User: The target is a GTP pyrophosphokinase from Pseudomonadota, possibly just one domain of it: MNLQRAIEIALEAHKGALDKGGNPYILHPLRLMLQMDSEEEMIVAILHDVVEDSEKWSFDKLHKEGFSKKIINSLRSVTKENENEDYEKFIDRSVKDKIGRKVKIADISDNLDISRLKEVTDKDILRINKYKKALEKLKL

The starting binder is a nanobody: DVQLVESGGGLVQPGGSLRLSCAASESISGIIVLAWYRQGPGEQRELVAVIFLSDTAFYADSVKGRFTISRDNAKNMVYLLMSNLRPEDTAVYYCNRNSRAPWGQGTQVTVSS

The two are predicted to dock like this:
């Protein structure tokens, strides 16, 4: 288990990607990682979007890299199982994993920071309202 | 709790250089991640640079190629070497181990002619 390797994977997986404000996407998982207290939490934070955002990486491939079952399970708890998974059910799964809950709170809080957006659209407002509701559930 | 104290800020001209220091109250040899942040007038605090225990470093695009973060575990110090400074680098600079830990007072960097 190795935080440096997790960061390398995240850098590769998010290479060239930009957030909605035009900043390198990798800065998002880095900010989340910097809110964590343990190496395991940091690894889950930095990798939280890798399986969802990269065709190159899977949970099986992360397992082959040597990441523990605990880390893989926590990553599953913050990754949608499929495109059709209900968002509320997804949040319910995140709540049940101690590391996943902490990472998901930080993730949603970071996504709510509209100061990094160049322009706030109607789609952004809908997403913000969804995130605020999810955050309330995660903090209970 | 490790306390981190920033110093080394000041007034510099555009194109100038400055080295910021971050002194830790305890050993940093067990601290996996240390970072510099900055907050400009009326802006949110933003991540500038990150350094890992391995000395691997990452930078915000706005400072990449101009700033260098380093750590000296023996002296319990983290540094930010800033070169080719621009007016937009004007900010209070902060060092921290994570964004949930208490923030220090920071050190003011002002870049103006």
């Amino acid at each position: 288990m190795n935080l440096q390797r997790a960061i390398e994977i995240a850098l590769e997986a998010h290479k060239g990607a930009l957030d909605k404000g035009g900043n390198p996407y990798i800065l998002h998982p880095l900010r989340l990682m910097l809110q964590m207290d343990s190496e395991e939490e940091m690894i889950v934070a930095i990798l939280h979007d890798v399986v969802e955002d990269s065709e190159k990486w899977s949970f099986d491939k992360l397992h082959k890299e040597g990441f523990s079952k605990k880390i893989i399970n926590s990553l599953r708890s913050v990754t949608k199982e499929n495109e059709n998974e209900d968002y509320e059910k997804f949040i319910d799964r995140s709540v049940k994993d101690k590391i996943g809950r902490k990472v998901k709170i930080a993730d949603i809080s970071d996504n709510l920071d509209i100061s990094r957006l160049k322009e706030v659209t109607d789609k952004d407002i809908l997403r913000i309202n969804k995130y605020k509701k999810a955050l309330e559930k995660l903090k209970l | 709790d490790v306390q981190l104290v920033e110093s080394g800020g000041g007034l510099v001209q555009p194109g100038g250089s400055l080295r910021l220091s971050c002194a830790a109250s305890e050993s940093i040899s067990g601290i996996i991640v240390l970072a510099w942040y900055r907050q400009g007038p009326g802006e949110q605090r933003e991540l500038v640079a990150v350094i890992f225990l391995s000395d691997t470093a990452f930078y915000a695009d706005s400072v990449k190629g101009r700033f260098t973060i380093s750590r000296d575990n023996a002296k319990n110090m983290v540094y930010l070497l800033m070169s080719n400074l621009r007016p937009e680098d004007t900010a209070v600079y902060y060092c921290n181990r994570n964004s949930r830990a208490p923030w220090g007072q920071g050190t003011q960097v002002t870049v103006s002619s």

Where is the site?

Expert: It spans the target's helical residues L3, Q4, I7, L11, I26, L27, L30, R31, M33, L34, Q35 and M42, and its loop residues N23, P24, M36 and D37. Numbering is sequential along each chain, with no antibody scheme. All structures and outcomes here are computed, not measured. Each variant is compared with the parent, the best design so far. The starting nanobody has no reliable placement on the target, so its residues have no known contacts.

User: What's the predicted binding outcome of I32→K in the binder's CDR1 with S99→Q in CDR3?

Expert: A reduction. The variant adds a charge and a longer polar side chain, but with neither design reliably placed, contacts can't explain the loss.

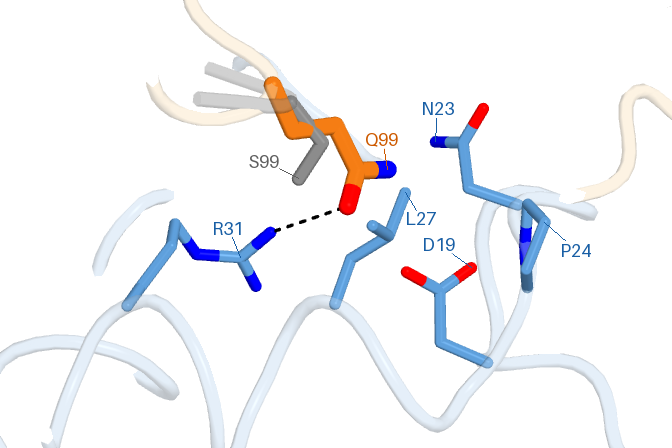
S99→Q near target N23, L27 and R31, with the old binder overlaid on the new pose, the old side chain gray, the new one orange and target residues blue. Dashes in these pictures mark polar contacts in a single prediction; the description keeps to bonds found in a majority of the models.

User: Do F52→I in CDR2 and N98→W in CDR3 improve complementarity?

Expert: No, predicted binding worsens. One replacement removes a ring and the other adds a bulky one. The pose stays uncertain, and their effects can't be separated.

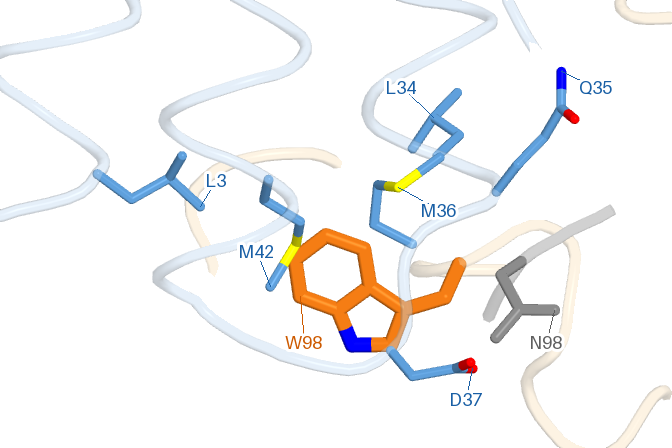
N98→W with target L34, D37 and M42.

User: Are F52→M and S54→I, both in CDR2, likely to make the binder stickier?

Expert: No, likely less sticky. Methionine is a flexible substitute for the ring, and isoleucine adds nonpolar surface, but no convincing pose emerges.

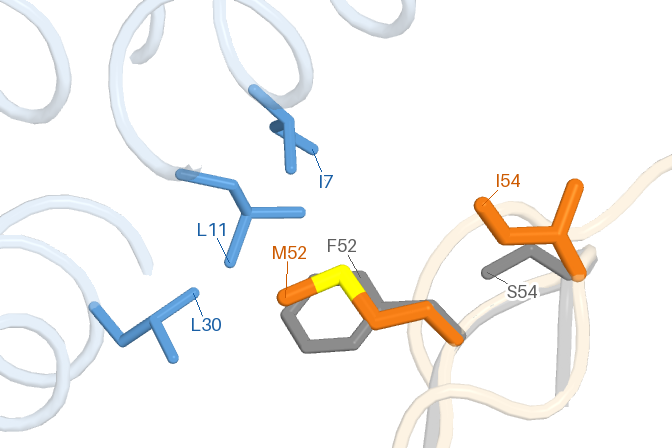
F52→M and S54→I near target I7, L11 and L30, with the old binder overlaid on the new pose.

User: What's the outcome of N98→A with S99→V?

Expert: A predicted reduction. Both CDR3 side chains lose their ability to hydrogen-bond, though without a settled placement there is no telling whether that is the cause.

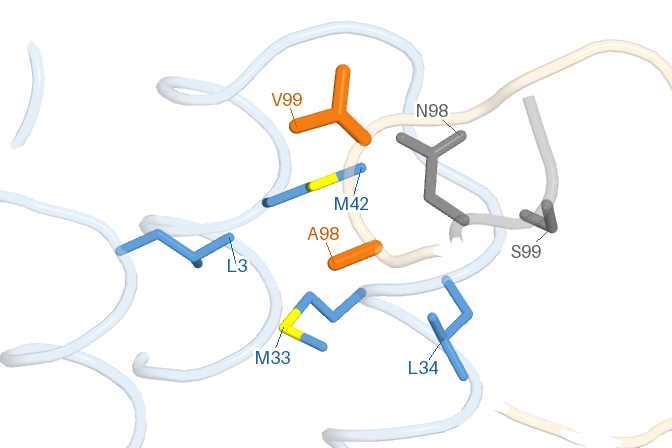
N98→A and S99→V near target M33, L34 and M42, with the old binder overlaid on the new pose.

User: Does F52→W alone improve the fit?

Expert: No, modelled binding worsens. The larger ring may be harder to accommodate, but the binder's position remains too uncertain to show a clash.

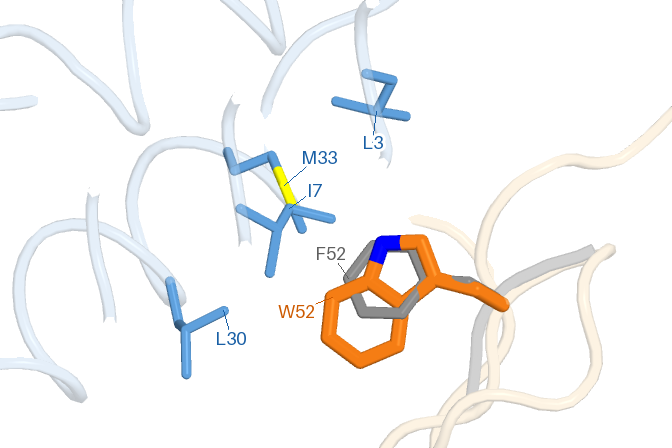
F52→W with target I7, L30 and M33.

User: Is F58→L in CDR2, together with N98→M, likely to make it stickier?

Expert: No, likely less sticky. Both new side chains are nonpolar and flexible, yet the binder still finds no clear seat, and neither replacement can be singled out.

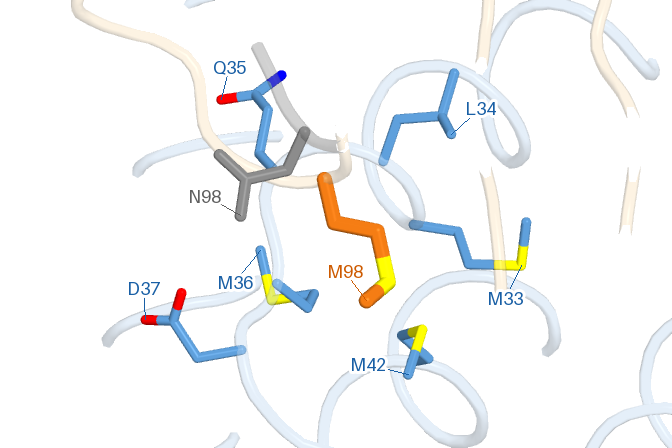
N98→M with target L34, M36 and M42.

User: What's the outcome of S54→D with N98→G?

Expert: A predicted reduction. CDR2 gains a negative charge and CDR3 gains backbone freedom, with no dependable contacts to interpret. The starting nanobody remains the parent.

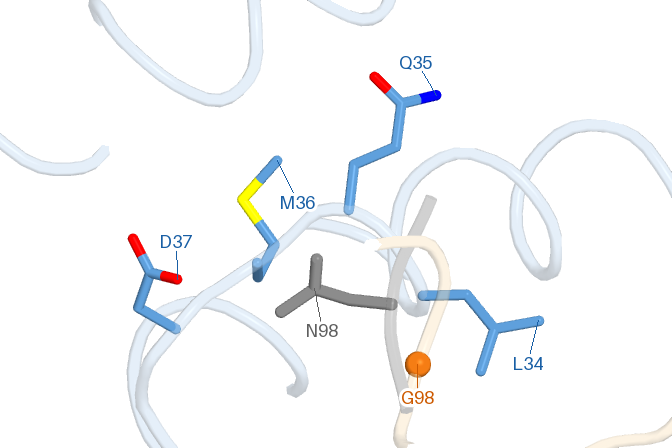
N98→G with target L34, Q35, M36 and D37.

User: Do S99→E and R100→N in CDR3 improve complementarity?

Expert: Yes, predicted binding improves, and this variant becomes the parent. A credible pose appears. Binder E99 rests against target L34, and their backbones share a hydrogen bond. Binder N100 lies against target D37 and hydrogen-bonds to it, as well as to the backbone of target Q35 and M36.

A short amide can both donate and accept hydrogen bonds, which plausibly suits this stretch where helix gives way to loop. The E99 bond uses the backbone, so it doesn't show a need for glutamate's charge. The gain belongs to the pair.

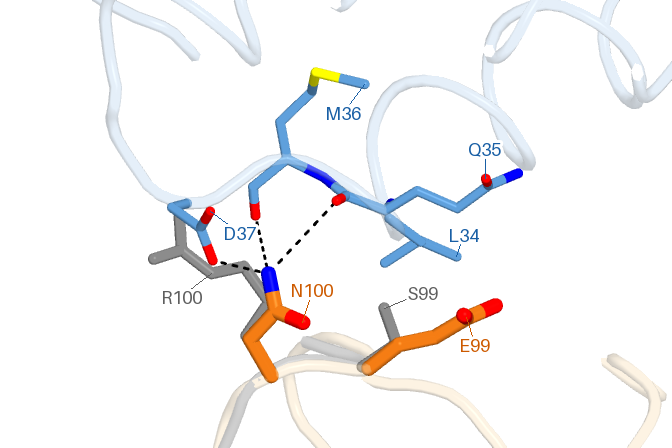
R100→N and S99→E near target L34, Q35, M36 and D37, with the old binder overlaid on the new pose.

User: Binder R97, in CDR3, only grazes target L34. Is R97→K likely to make the binder stickier?

Expert: No, likely about unchanged, so the parent stays. Lysine keeps the positive charge and the same faint contact, which probably explains the tolerance. Binder N100 loses its bond to the target's M36 backbone at no evident cost.

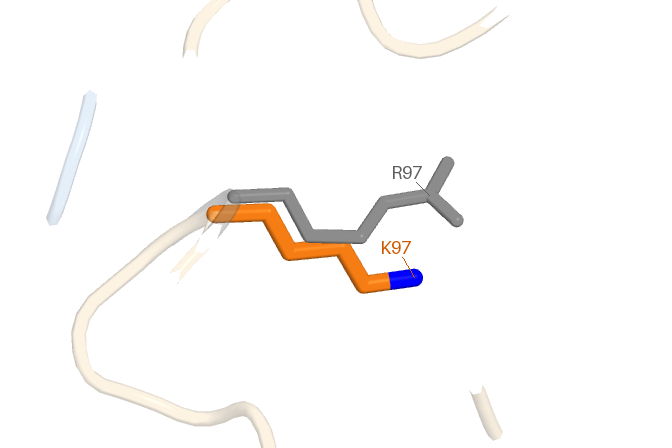
R97→K, with no target residue close enough to be drawn.

User: Binder N98 sits against target L34 and M42. What's the outcome of N98→G by itself?

Expert: A large predicted reduction, and the pose is no longer trustworthy. Glycine has no side chain to fill that space, and it may also loosen the backbone just ahead of binder E99 and N100.

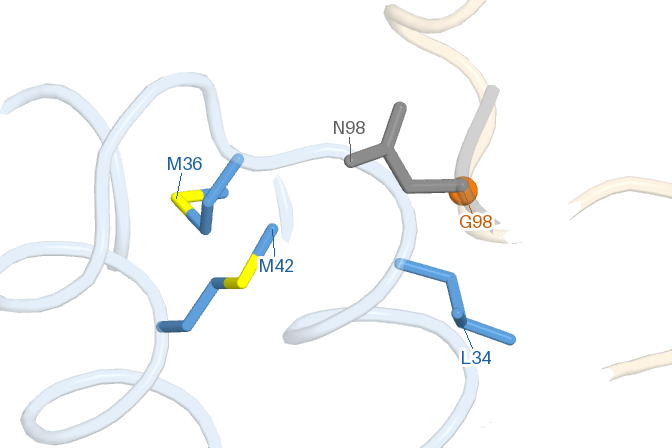
N98→G with target L34, M36 and M42.

User: From that same position against target L34 and M42, does N98→K improve complementarity?

Expert: Yes, modelled binding improves, and K98 is carried forward. It gives up the contact with target L34, keeps M42 and hydrogen-bonds to the backbone of D37. Lysine's long carbon chain can lie along methionine while its amine reaches a backbone carbonyl, which is the likely advantage. Binder N100 again loses its bond to target M36, so that bond appears dispensable.

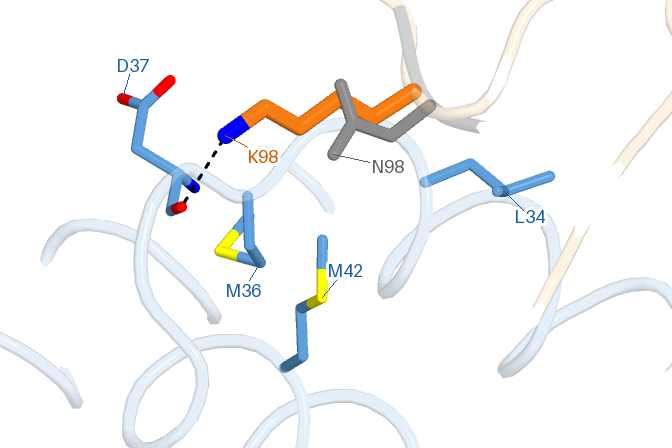
N98→K with target L34, M36, D37 and M42.

User: Binder R97 brushes target L34, while K98 touches M42 and bonds to the D37 backbone. Are R97→N and K98→F likely to make it stickier?

Expert: No, likely far less sticky, with no reliable pose left. Phenylalanine can't make lysine's side-chain hydrogen bond, a plausible cost. Position 97 also loses its length and charge, however, and may share responsibility.

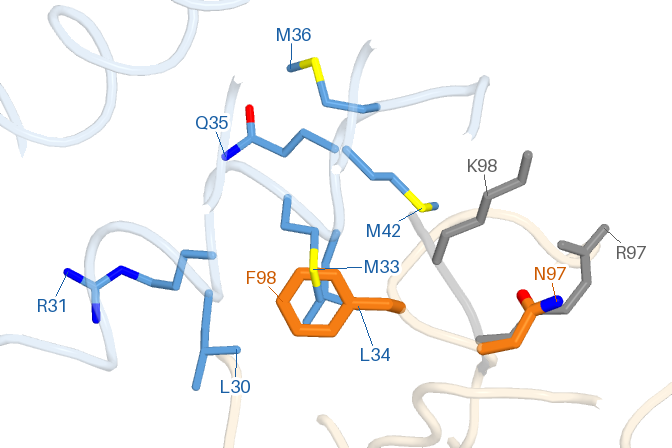
K98→F and R97→N overlaid on the parent's pose, near target L34, M36 and M42.

User: Binder I32 contacts target L3 and Q4. Binder N100 lies against target D37, bonding to it and to the Q35 backbone. What's the outcome of I32→P with N100→Y?

Expert: A large predicted reduction, and the placement becomes uncertain. Proline could distort CDR1, while tyrosine may be too long to reproduce asparagine's close hydrogen bonds. Either could be enough.

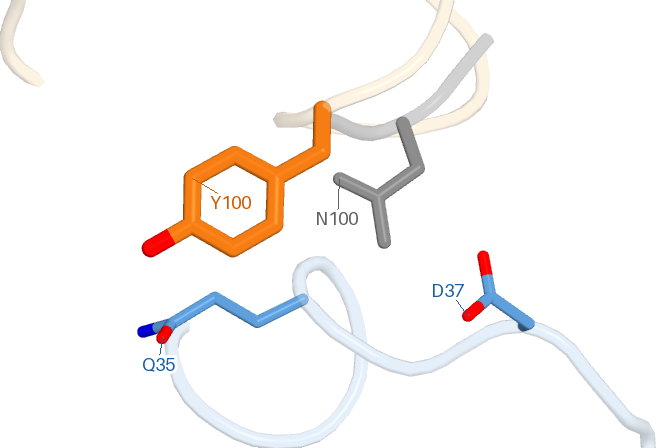
N100→Y overlaid on the parent's pose, near target Q35 and D37.

User: Binder F52 nestles against target I7, L11 and L30. Does F52→K improve the fit?

Expert: No, predicted binding worsens sharply and the model can't place the binder with confidence. Those target residues form a hydrophobic patch, where lysine probably loses the ring's broad contact and pays to bury a charge. Tryptophan also fared worse in the starting design, so size and shape may matter too.

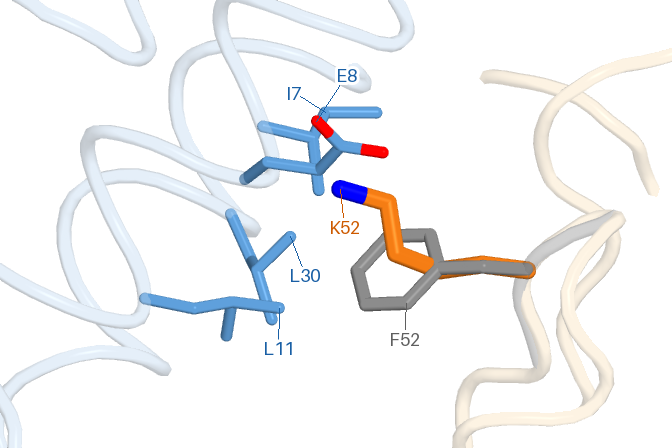
F52→K overlaid on the parent's pose, near target I7, E8, L11 and L30.

User: With binder I32 on target L3 and Q4, and K98 on M42 and the D37 backbone, are I32→V and K98→N likely to make it stickier?

Expert: No, likely less sticky, though the pose holds. V32 keeps isoleucine's partners. N98 returns to target L34 and M42 without the bond to D37. Since lysine has already outperformed asparagine in isolation, that reversal could account for the loss, leaving valine's own effect unclear.

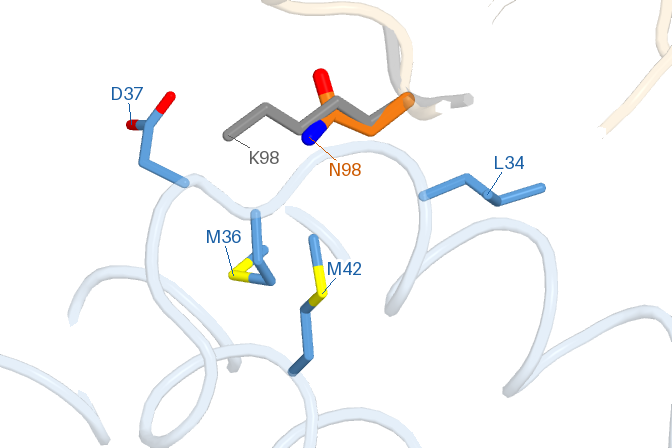
K98→N with target L34, M36, D37 and M42.

User: In CDR2, T56 has no lasting contact with the target, and F58 touches target L11, I26 and L30. What's the outcome of T56→G with F58→V?

Expert: A large predicted improvement, and both replacements go into the parent. G56 still makes no consistent contact. V58 keeps target I26 and L30 but trades L11 for L27. A compact, branched side chain may sit more closely on this helix, and glycine may let CDR2 bend to suit. Neither is tested alone, and the earlier F58→L pairing fared worse, so shrinking position 58 is not an established explanation.

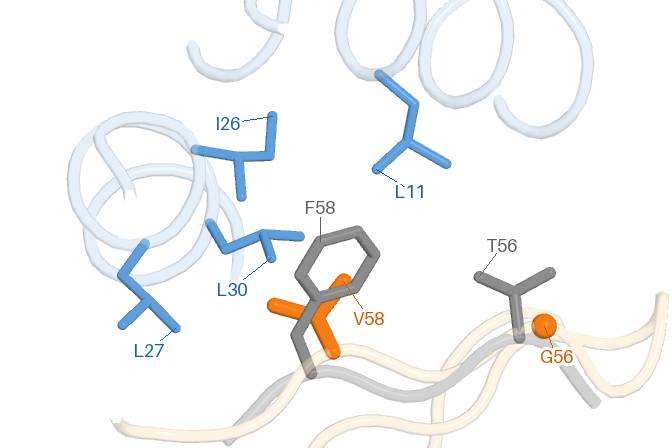
F58→V and T56→G with target L11, I26, L27 and L30.

User: Binder F52 covers target I7, L11 and L30. Binder E99 touches target L34 and Q35, with its backbone bonded to L34. Do F52→R and E99→R improve complementarity?

Expert: No, modelled binding is much worse, and no dependable pose remains. Arginine at 52 would put a charge on the hydrophobic patch, echoing the lysine result. The charge reversal at 99 may add to the loss, but this pair can't show that.

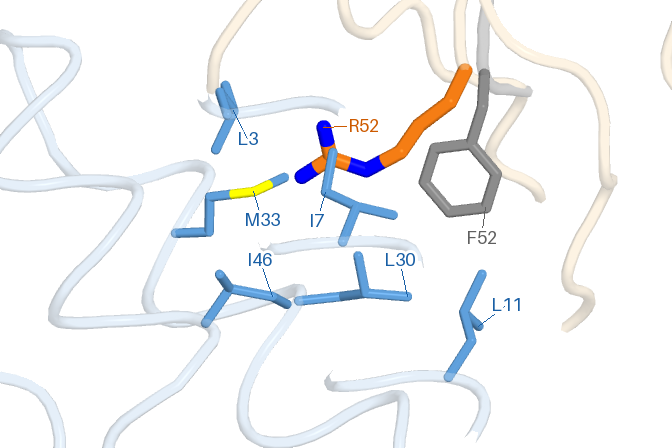
F52→R overlaid on the parent's pose, near target I7, L11, L30 and M33.

User: Binder F52 has those same partners, and N100 touches and hydrogen-bonds to target D37. Is F52→R with N100→D likely to make it stickier?

Expert: No, likely far less sticky, again without a clear pose. Besides the charge at 52, aspartate at 100 removes a hydrogen-bond donor and could repel target D37. Their separate costs are unknown.

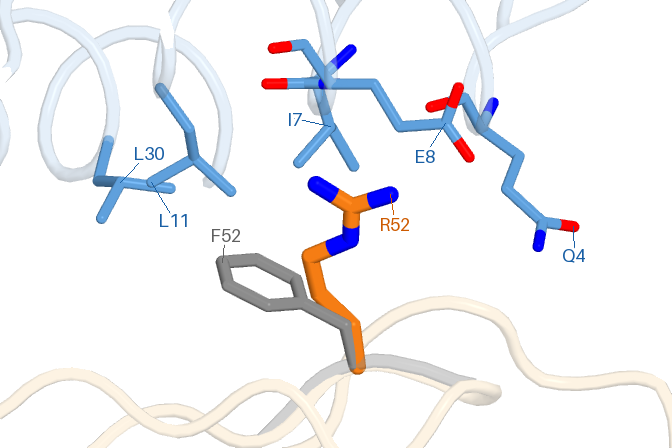
F52→R overlaid on the parent's pose, near target I7, E8, L11 and L30.

User: Which design comes out best overall?

Expert: The one carrying T56→G, F58→V, N98→K, S99→E and R100→N. It is predicted to bind far better than the start, with a confidently modelled interface.

Its sequence is: DVQLVESGGGLVQPGGSLRLSCAASESISGIIVLAWYRQGPGEQRELVAVIFLSDGAVYADSVKGRFTISRDNAKNMVYLLMSNLRPEDTAVYYCNRKENAPWGQGTQVTVSS

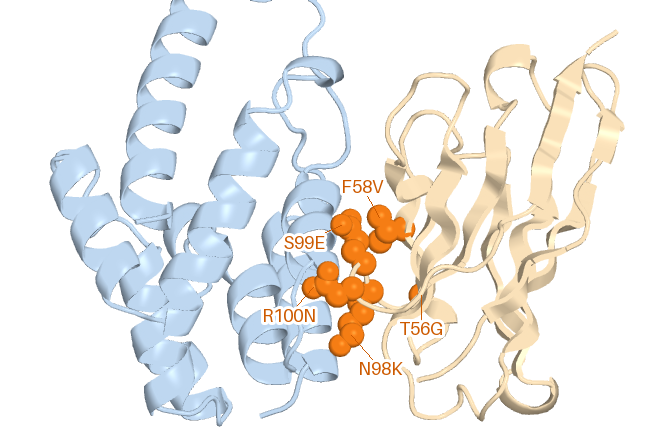
The final complex, with the target pale blue, the binder pale orange and side chains that differ from the start as orange spheres.

User: What does this target want from a binder?

Expert: The predictions favor hydrophobic side chains against its helices and hydrogen-bonding ones at the adjoining loop. In CDR2, that means phenylalanine at 52 over target I7, L11 and L30, and valine at 58, accompanied by glycine at 56, over target I26, L27 and L30. In CDR1, binder I32 meets target L3 and Q4, and V33 meets target M33. From the framework, L47 touches target L34 and D61 touches target N23, though positions 33, 47 and 61 are never varied.

In CDR3, they favor a long hydrogen-bond donor at 98, where lysine passes target M42 to reach the D37 backbone. They also favor E99 paired with N100, giving a backbone bond to target L34 and a short, neutral amide at target D37. Position 97 tolerates either arginine or lysine.

The clearest things to avoid are a positive charge at 52 and glycine at 98. Proline at 32, asparagine at 97, an aromatic ring at 98 or 100, arginine at 99 and aspartate at 100 also look unfavorable in the predictions, but that evidence comes only from paired replacements.